# Mutating a minibinder against a pyridoxamine 5'-phosphate oxidase-related protein

Target, a bacterial pyridoxamine 5'-phosphate oxidase-related protein: MEPLTQEEIEILLKEQEDGVLGLSDREDPYCIPMGYQYIDKSIYLSFFQTGRKWSYLTKNKKVCFNVFRWDDDRSSWQSVIIDGVLEKVTYIDEIKKVIEANKIRFGLEDSYLEKKIQYYKNSMENEKALKIYKIIPSKTGGSKMKRALGTSPLWKNQK

Starting binder: SPDDGSGRLTPEERRQVEAHFAMLVGAIGSDVTEKEFIEILPVIHPEVAEVQGADLSERQKAALARHIAELSREALEAFRRQ

Here is the predicted structure of the unmutated complex.
Amino acid sequence: MEPLTQEEIEILLKEQEDGVLGLSDREDPYCIPMGYQYIDKSIYLSFFQTGRKWSYLTKNKKVCFNVFRWDDDRSSWQSVIIDGVLEKVTYIDEIKKVIEANKIRFGLEDSYLEKKIQYYKNSMENEKALKIYKIIPSKTGGSKMKRALGTSPLWKNQK
Amino acid sequence: SPDDGSGRLTPEERRQVEAHFAMLVGAIGSDVTEKEFIEILPVIHPEVAEVQGADLSERQKAALARHIAELSREALEAFRRQ
């Protein structure tokens, strides 16, 4: 197992679209798949403040986020883990960046951008409305590993 | 049931509906109970019609609304009574 370089970490985070969010309510662990956007070296998550994830987050904002990829031929994998704290995004300029990234990812028209920005402005005080969070990182690390193959010590473990 | 009109959408019109639905489902998440989903449904329904439907035809909006209702038996029953 080898560490990823910072460049390899950046590439993985830019190229993938989904990861696994790890949570703890200080008693039990929990994890859930989440789509994300990677913008200006930050992970952004969009979700409604409901469900089991929210019951954990109201007790503890500390999270870990894992992004994983097999190479095309499945001969190796790459993994990035980000430890940090979730923080609600309230600045409209950051919100606009996330909406633009979603517009591009989903191939939507410019009118989506304007309408969605207006929705966020109108719904900021509504806690039931869609919210955007970002991970404030405390640690980021990555690893890559090849599958075990026949030239390893396991291949000739007799004697 | 009778044809709901989804087969009448062009491929691009259907793709747009599916994109909006995928974003919404991702934002709801797999951990939400039916009760919790129903509690946010009033917020989701106006947003679908007003924000995510900026370029959607009335048929596309109806298809999206049906997909959202199908996430829950209670919501689907209410949708069908309309």

All structures and effects here are computed, not measured, and each verdict compares predicted interfaces.

## Ser30 to Asn and Ile44 to Val

What do these two mutations do to the starting binder?

Result: They are expected to help, and this candidate becomes the current lead. In the binder's second helix, the smaller Val44 keeps Ile's hydrophobic contact with target Phe48. Asn30, in a loop, grazes target Pro33 as well as Ile32. Elsewhere, binder Gln16 gains contact with target Leu108, while binder Asp55 reaches target Tyr112 but loses its hydrogen bond to Ser111. Neither mutation can be credited alone.

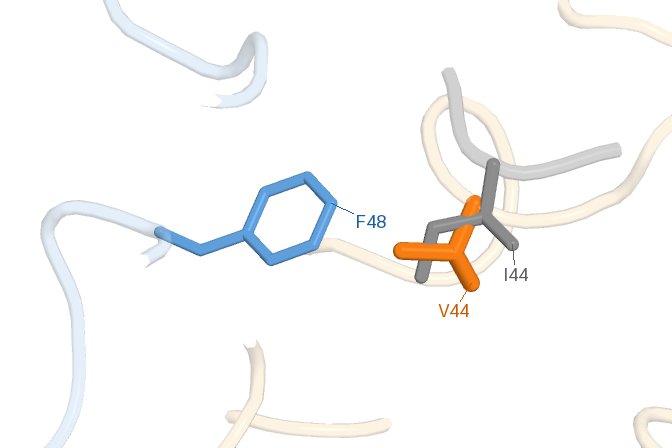
Ile44 to Val beside target Phe48, with the old side chain gray, the new one orange and the target blue. Each close-up shows one of several predicted models, with close polar atoms joined by dashes; only those that persist from model to model count as bonds in the text.

## Gln52 to Glu and Ala54 to Gln

How does the current lead take these second-helix mutations?

Result: The pair is expected to hurt badly. Glu52 forms a salt bridge with target Lys116, which Gln only brushed, and Gln54 adds a backbone hydrogen bond with target Lys115. However, binder Val43 loses target Lys128, and binder Val44 loses target Phe48. The polar gains may not repay that lost packing.

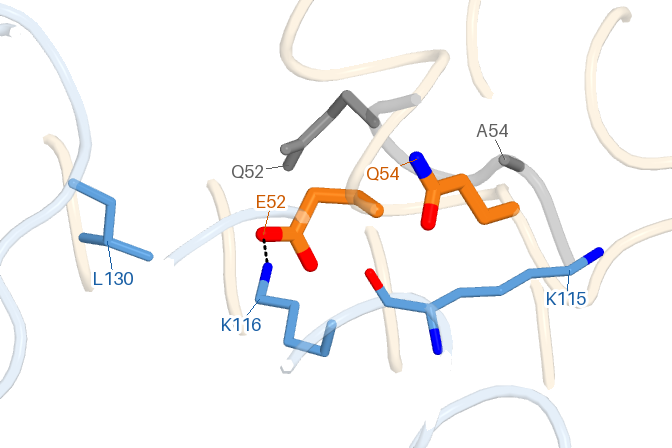
Gln52 to Glu and Ala54 to Gln near target Lys115, Lys116 and Leu130, with the old binder laid onto the new pose.

## Glu12 to Arg and Asp55 to Glu

What if one acid becomes a base and another grows longer?

Result: This is expected to hurt greatly, leaving no reliable binding pose. Arg12 might have relieved the like-charge pairing of first-helix Glu12 with target Glu109. Asp55, in a loop, rested against target Ser111 and Tyr112, where Glu may fit less well.

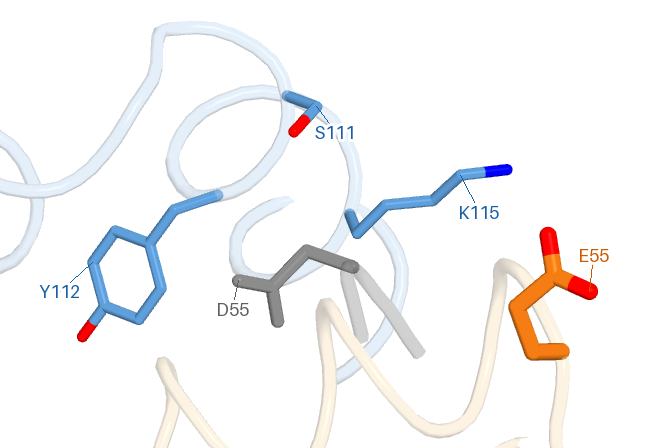
Asp55 to Glu overlaid on the earlier pose, near target Ser111, Tyr112 and Lys115.

## His20 to Ser, Ala54 to Pro and Arg59 to Gly

What follows from a mutation in each helix?

Result: The combination is expected to hurt severely, and its placement is uncertain. Ser20 lacks the ring that His laid against target Tyr112. Ala54 touched target Lys115, while Arg59 had no stable partner. Proline and glycine both tend to destabilize helices, so the fold may also suffer.

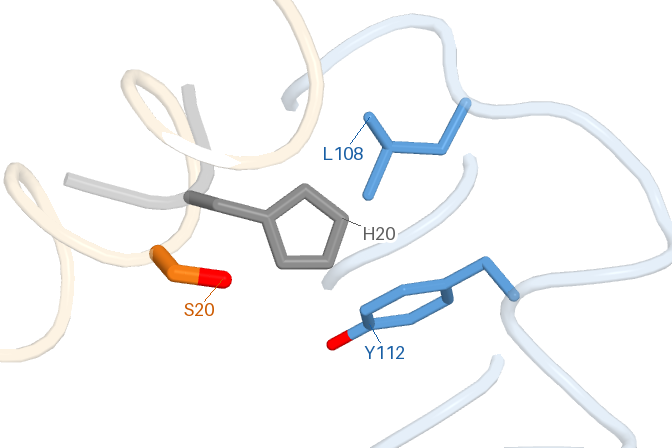
His20 to Ser near target Leu108 and Tyr112.

## Arg15 to Met, Val43 to Ala and Asp55 to Asn

How does the binder fare with fewer charges and a smaller residue 43?

Result: These mutations are expected to hurt a great deal, with no dependable pose. Met cannot reproduce the hydrogen bonds from first-helix Arg15 to the backbone of target Phe106 and Gly107. Ala43 offers less surface than Val did to target Lys128 and Ala129. Asn55 neutralizes the residue beside target Ser111 and Tyr112.

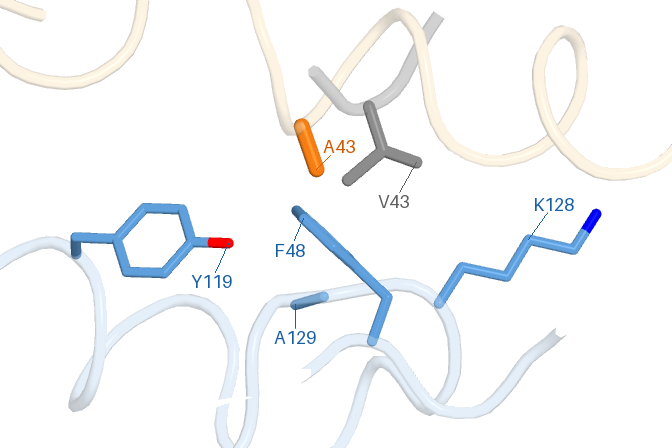
Val43 to Ala near target Phe48, Tyr119, Lys128 and Ala129.

## Gln16 to Asn and Gln52 to Arg

What comes of replacing two glutamines?

Result: The swap is expected to hurt sharply, and the binder cannot be placed with confidence. First-helix Gln16 lay against target Leu108, which the shorter Asn may fail to reach. Arg52 puts positive charge where Gln skimmed target Lys116 and Tyr119, though repulsion is only a possibility.

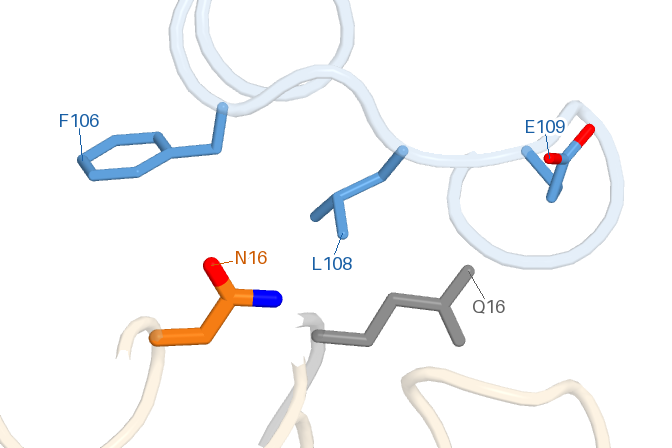
Gln16 to Asn overlaid on the earlier pose, near target Phe106, Leu108 and Glu109.

## Arg15 to Phe, Glu36 to His and Val51 to Ser

What do two new rings and a small polar residue bring?

Result: Together they are expected to hurt heavily, and no clear pose emerges. Like Met, Phe15 has no side-chain donor for the backbone of target Phe106 and Gly107. In the second helix, Glu36 only grazed target Thr50 and Gly51, and Val51 brushed target Tyr119, so those contacts explain little.

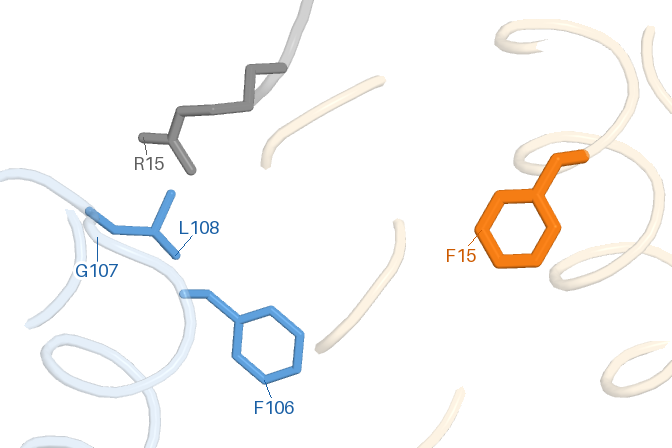
Arg15 to Phe overlaid on the earlier pose, near target Phe106, Gly107 and Leu108.

## His20 to Leu and Leu24 to Phe

What happens when the first helix becomes more hydrophobic?

Result: This candidate is expected to hurt the interface greatly, and its docking is unresolved. His20 sat against target Tyr112, and Leu24 against target Phe48. Leu20 gives up a flat ring and Phe24 adds bulk, so shape may matter more than hydrophobicity.

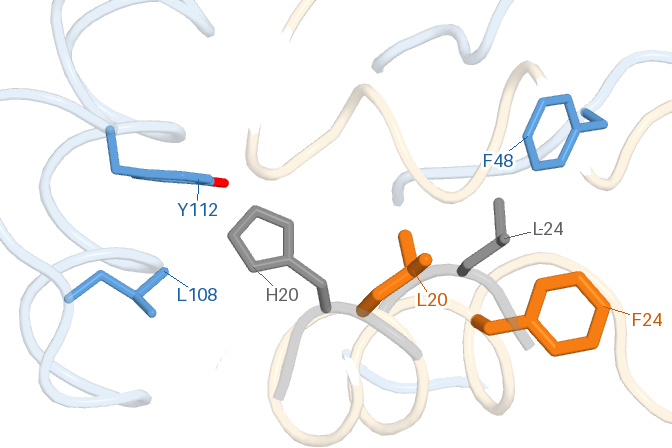
His20 to Leu and Leu24 to Phe near target Phe48, Leu108 and Tyr112.

## Ser6 to Thr, Ile40 to Thr and Val44 to Ile

How do two threonines and a return to Ile44 compare?

Result: They are expected to help greatly, and this candidate becomes the current lead. Second-helix Thr40 keeps Ile's contact with target Phe48 but gives up Thr50. Ile44 also meets Phe48, while Thr6, in a loop, has no lasting contact.

Farther away, binder Gln16 now lies against target Glu109 and hydrogen-bonds to the backbone of Gly107 and Glu109. Binder Arg15 and Ala19 lose their hold on target Phe106, and binder Met23 leaves target Tyr112. A slight reseating may explain the gain, but no mutation is isolated.

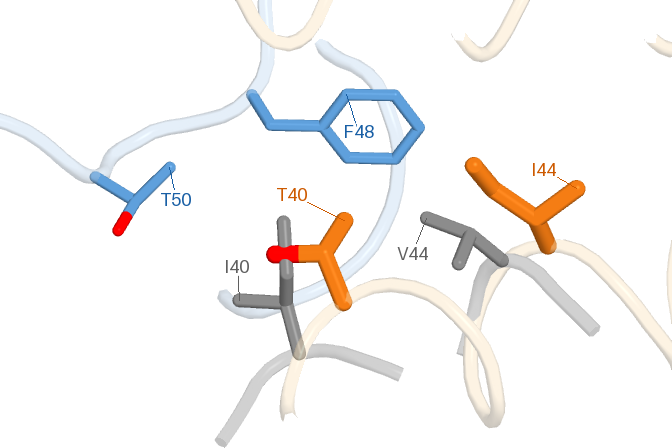
Ile40 to Thr and Val44 to Ile near target Phe48 and Thr50.

## Met23 to Gly and Glu50 to Asp

What is the effect of shortening these side chains?

Result: It is expected to hurt badly, with no trustworthy pose. Gly23 removes the side chain that covered target Asn102 and Phe106, and may loosen the first helix. In the second helix, Asp50 may fall short of target Tyr119, which Glu touched.

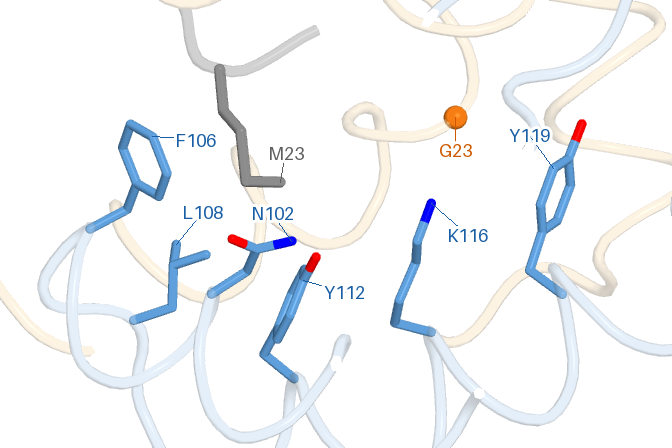
Met23 to Gly overlaid on the earlier pose, near target Asn102, Phe106, Leu108 and Tyr112.

## Glu36 to Asn and Thr40 to Ala

How does the second helix respond to smaller residues here?

Result: The pair is expected to hurt severely, leaving the pose in doubt. Glu36 was marginal to target Thr50 and Gly51. Both Ile and Thr at binder position 40 reached target Phe48, and Ala may be too small.

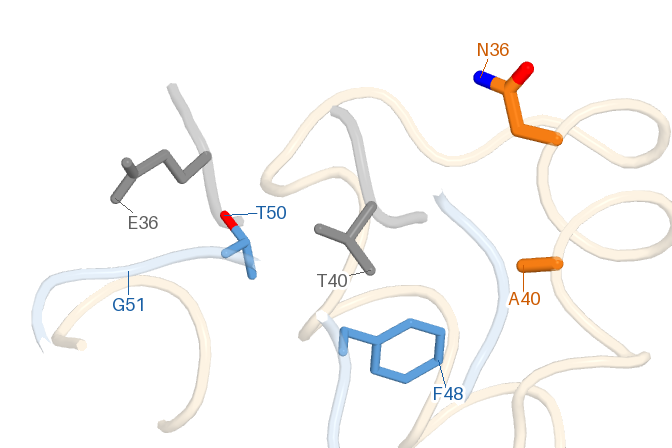
Thr40 to Ala and Glu36 to Asn overlaid on the earlier pose, near target Phe48, Thr50 and Gly51.

## Ile28 to Leu, Glu36 to Lys and Ile44 to Gly

What do an isomer swap, a charge reversal and a glycine do?

Result: They are expected to hurt greatly, and the binder shifts. First-helix Leu28 still meets target Phe48 but lacks Ile's backbone hydrogen bond to target Lys53. Lys36 and Gly44 have no consistent partners, leaving Phe48 less covered. Binder Arg15 and Ala19 regain target Phe106, but binder Gln16 loses its bonds to target Gly107 and Glu109, undoing part of the current lead's arrangement.

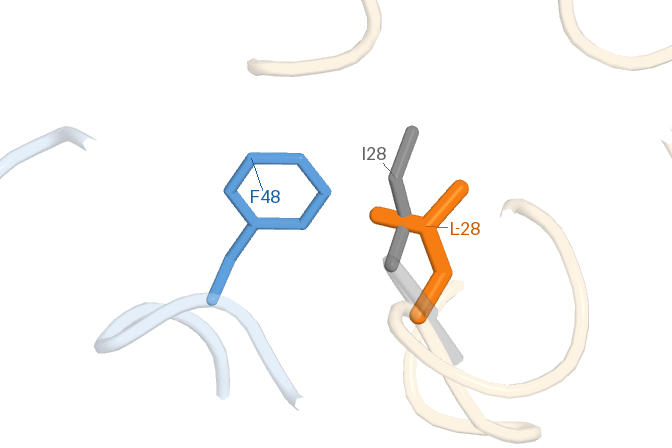
Ile28 to Leu beside target Phe48.

## Leu24 to Thr and Glu36 to Gln

Where do these two polar replacements leave the binder?

Result: They are expected to hurt considerably, and no convincing pose remains. Thr24 is shorter and more polar than the Leu that met target Phe48. That seems a likelier cause than neutralizing Glu36, on the fringe of target Thr50 and Gly51.

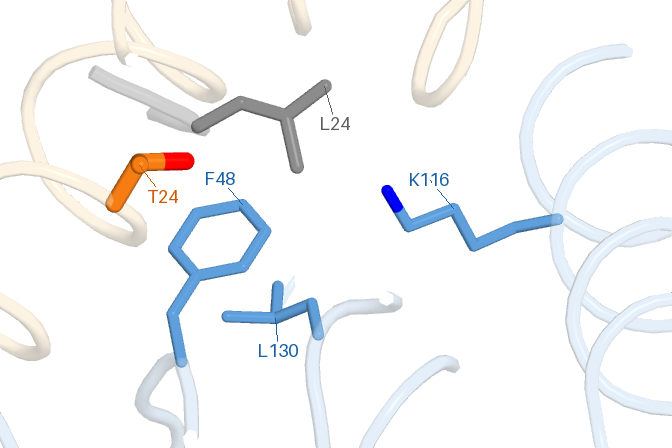
Leu24 to Thr near target Phe48, Lys116 and Leu130.

## Glu36 to Asn and Glu47 to Tyr

What if the second helix gives up two acids?

Result: This is expected to hurt a great deal, and the placement becomes unreliable. Glu47 lay against target Lys116 and Tyr119, forming a salt bridge with the lysine that neutral Tyr cannot make. Asn36 also appeared in an earlier setback, so it may contribute.

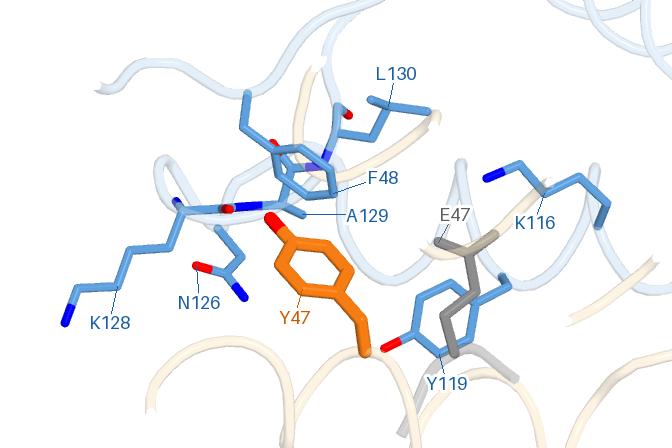
Glu47 to Tyr overlaid on the earlier pose, near target Phe48, Lys116, Tyr119 and Lys128.

## Glu12 to Asn, Ala19 to Gln and Glu47 to Asp

How does a shorter acid fare alongside two new amides?

Result: The trio is expected to hurt sharply, with no settled pose. Asp47 keeps the charge but may lack the reach to target Lys116. Gln19 adds bulk where Ala skimmed target Phe106 and Leu108. Removing Glu12's charge near target Glu109 does not rescue the candidate.

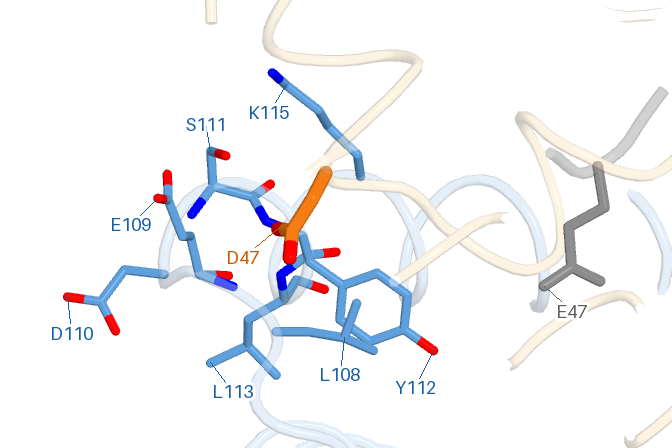
Glu47 to Asp overlaid on the earlier pose, with target Glu109, Tyr112 and Lys115 among the residues drawn.

## Asp31 to Glu, Pro46 to Glu and Gln52 to Arg

What do these three charged replacements do?

Result: They are expected to make little difference, so the current lead stays. In the loop, Glu31 keeps the backbone pairing with target Arg52, moves its salt bridge from Lys53 to Arg52, and hydrogen-bonds to Tyr30. Glu46 hydrogen-bonds to target Tyr119, which Pro only grazed. Binder Arg52 pairs with target Glu109 and touches Tyr112, so Arg can be accommodated here.

Perhaps offsetting these gains, binder Arg15, Met23 and Val32 lose target Gly107, Asn102 and Thr50, respectively.

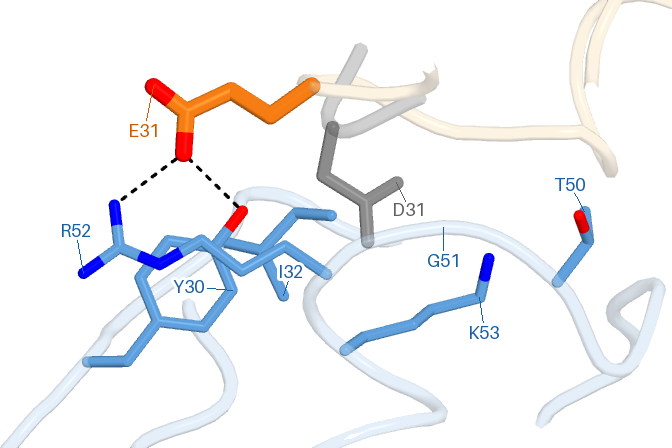
Asp31 to Glu near target Tyr30, Ile32, Arg52 and Lys53.

## Glu12 to Asn and Arg15 to His

What happens on replacing two charged residues in the first helix?

Result: The mutations are expected to hurt heavily, and the pose is uncertain. His15 may be too short for Arg's hydrogen bond to the backbone of target Gly107. Asn12 removes the like charge beside target Glu109, again without visible benefit.

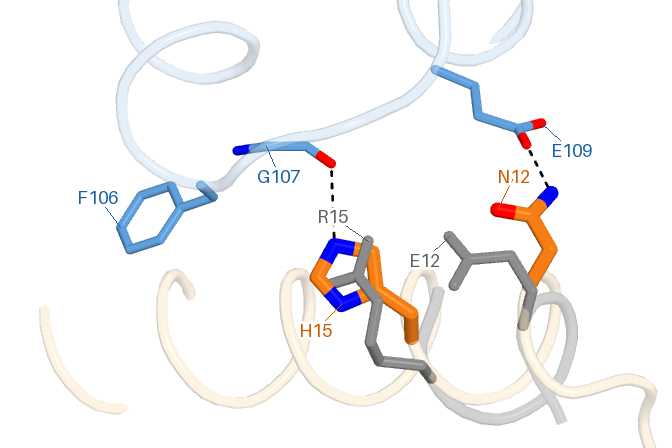
Arg15 to His and Glu12 to Asn near target Phe106, Gly107 and Glu109.

## Leu24 to Arg and Ile28 to Val

How does the first helix take a new charge and a smaller hydrophobic residue?

Result: Together they are expected to hurt badly, with no credible pose. Leu24 and Ile28 both met target Phe48. Arg brings charge into that hydrophobic cluster and Val offers less surface, so either could disturb it.

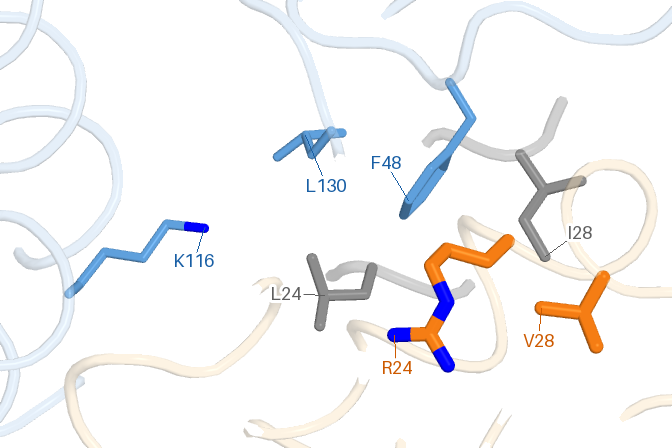
Leu24 to Arg and Ile28 to Val overlaid on the earlier pose, near target Phe48, Lys116 and Leu130.

## The best design

The best candidate carries Ser6 to Thr, Ser30 to Asn and Ile40 to Thr, with position 44 back at Ile. Its interface is confidently modelled and predicted to be far better than the starting one.

Final binder: SPDDGTGRLTPEERRQVEAHFAMLVGAIGNDVTEKEFIETLPVIHPEVAEVQGADLSERQKAALARHIAELSREALEAFRRQ

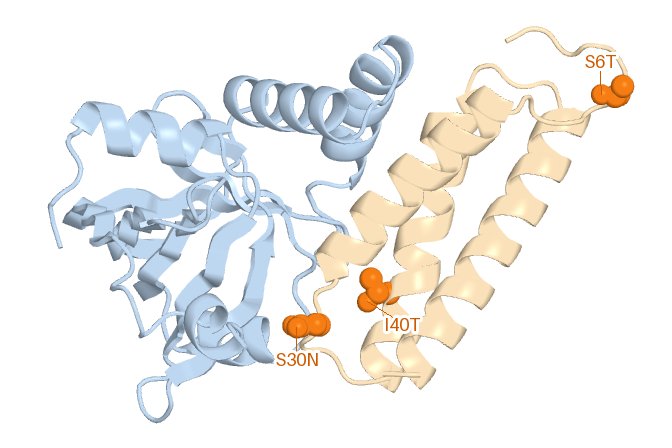
The final complex, with the target pale blue, the binder pale orange and side chains that differ from the start as orange spheres.

## What the target wants

Mutations always came in groups, so these preferences are inferred. The predictions favor surrounding target Phe48 with binder Leu24, Ala27, Ile28, Thr40 and Ile44, with Ala27 also pairing backbones with it. Binder His20 offers a ring to target Tyr112, Met23 covers target Asn102 and Phe106, and Val51 meets target Tyr112, Lys115, Lys116 and Tyr119.

Around this core, they favor long hydrogen-bond donors, binder Arg15 and Gln16, for the backbone of target Gly107 and Glu109. Acids suit the target's basic residues: binder Asp31 for Lys53 (or Glu31 for Arg52), Glu47 for Lys116, and Asp55 for Lys115.

They disfavor glycine or proline substitutions in the helices, replacing Leu24, shortening Gln16 or Glu47, and gaining salt bridges at the expense of packing around target Phe48.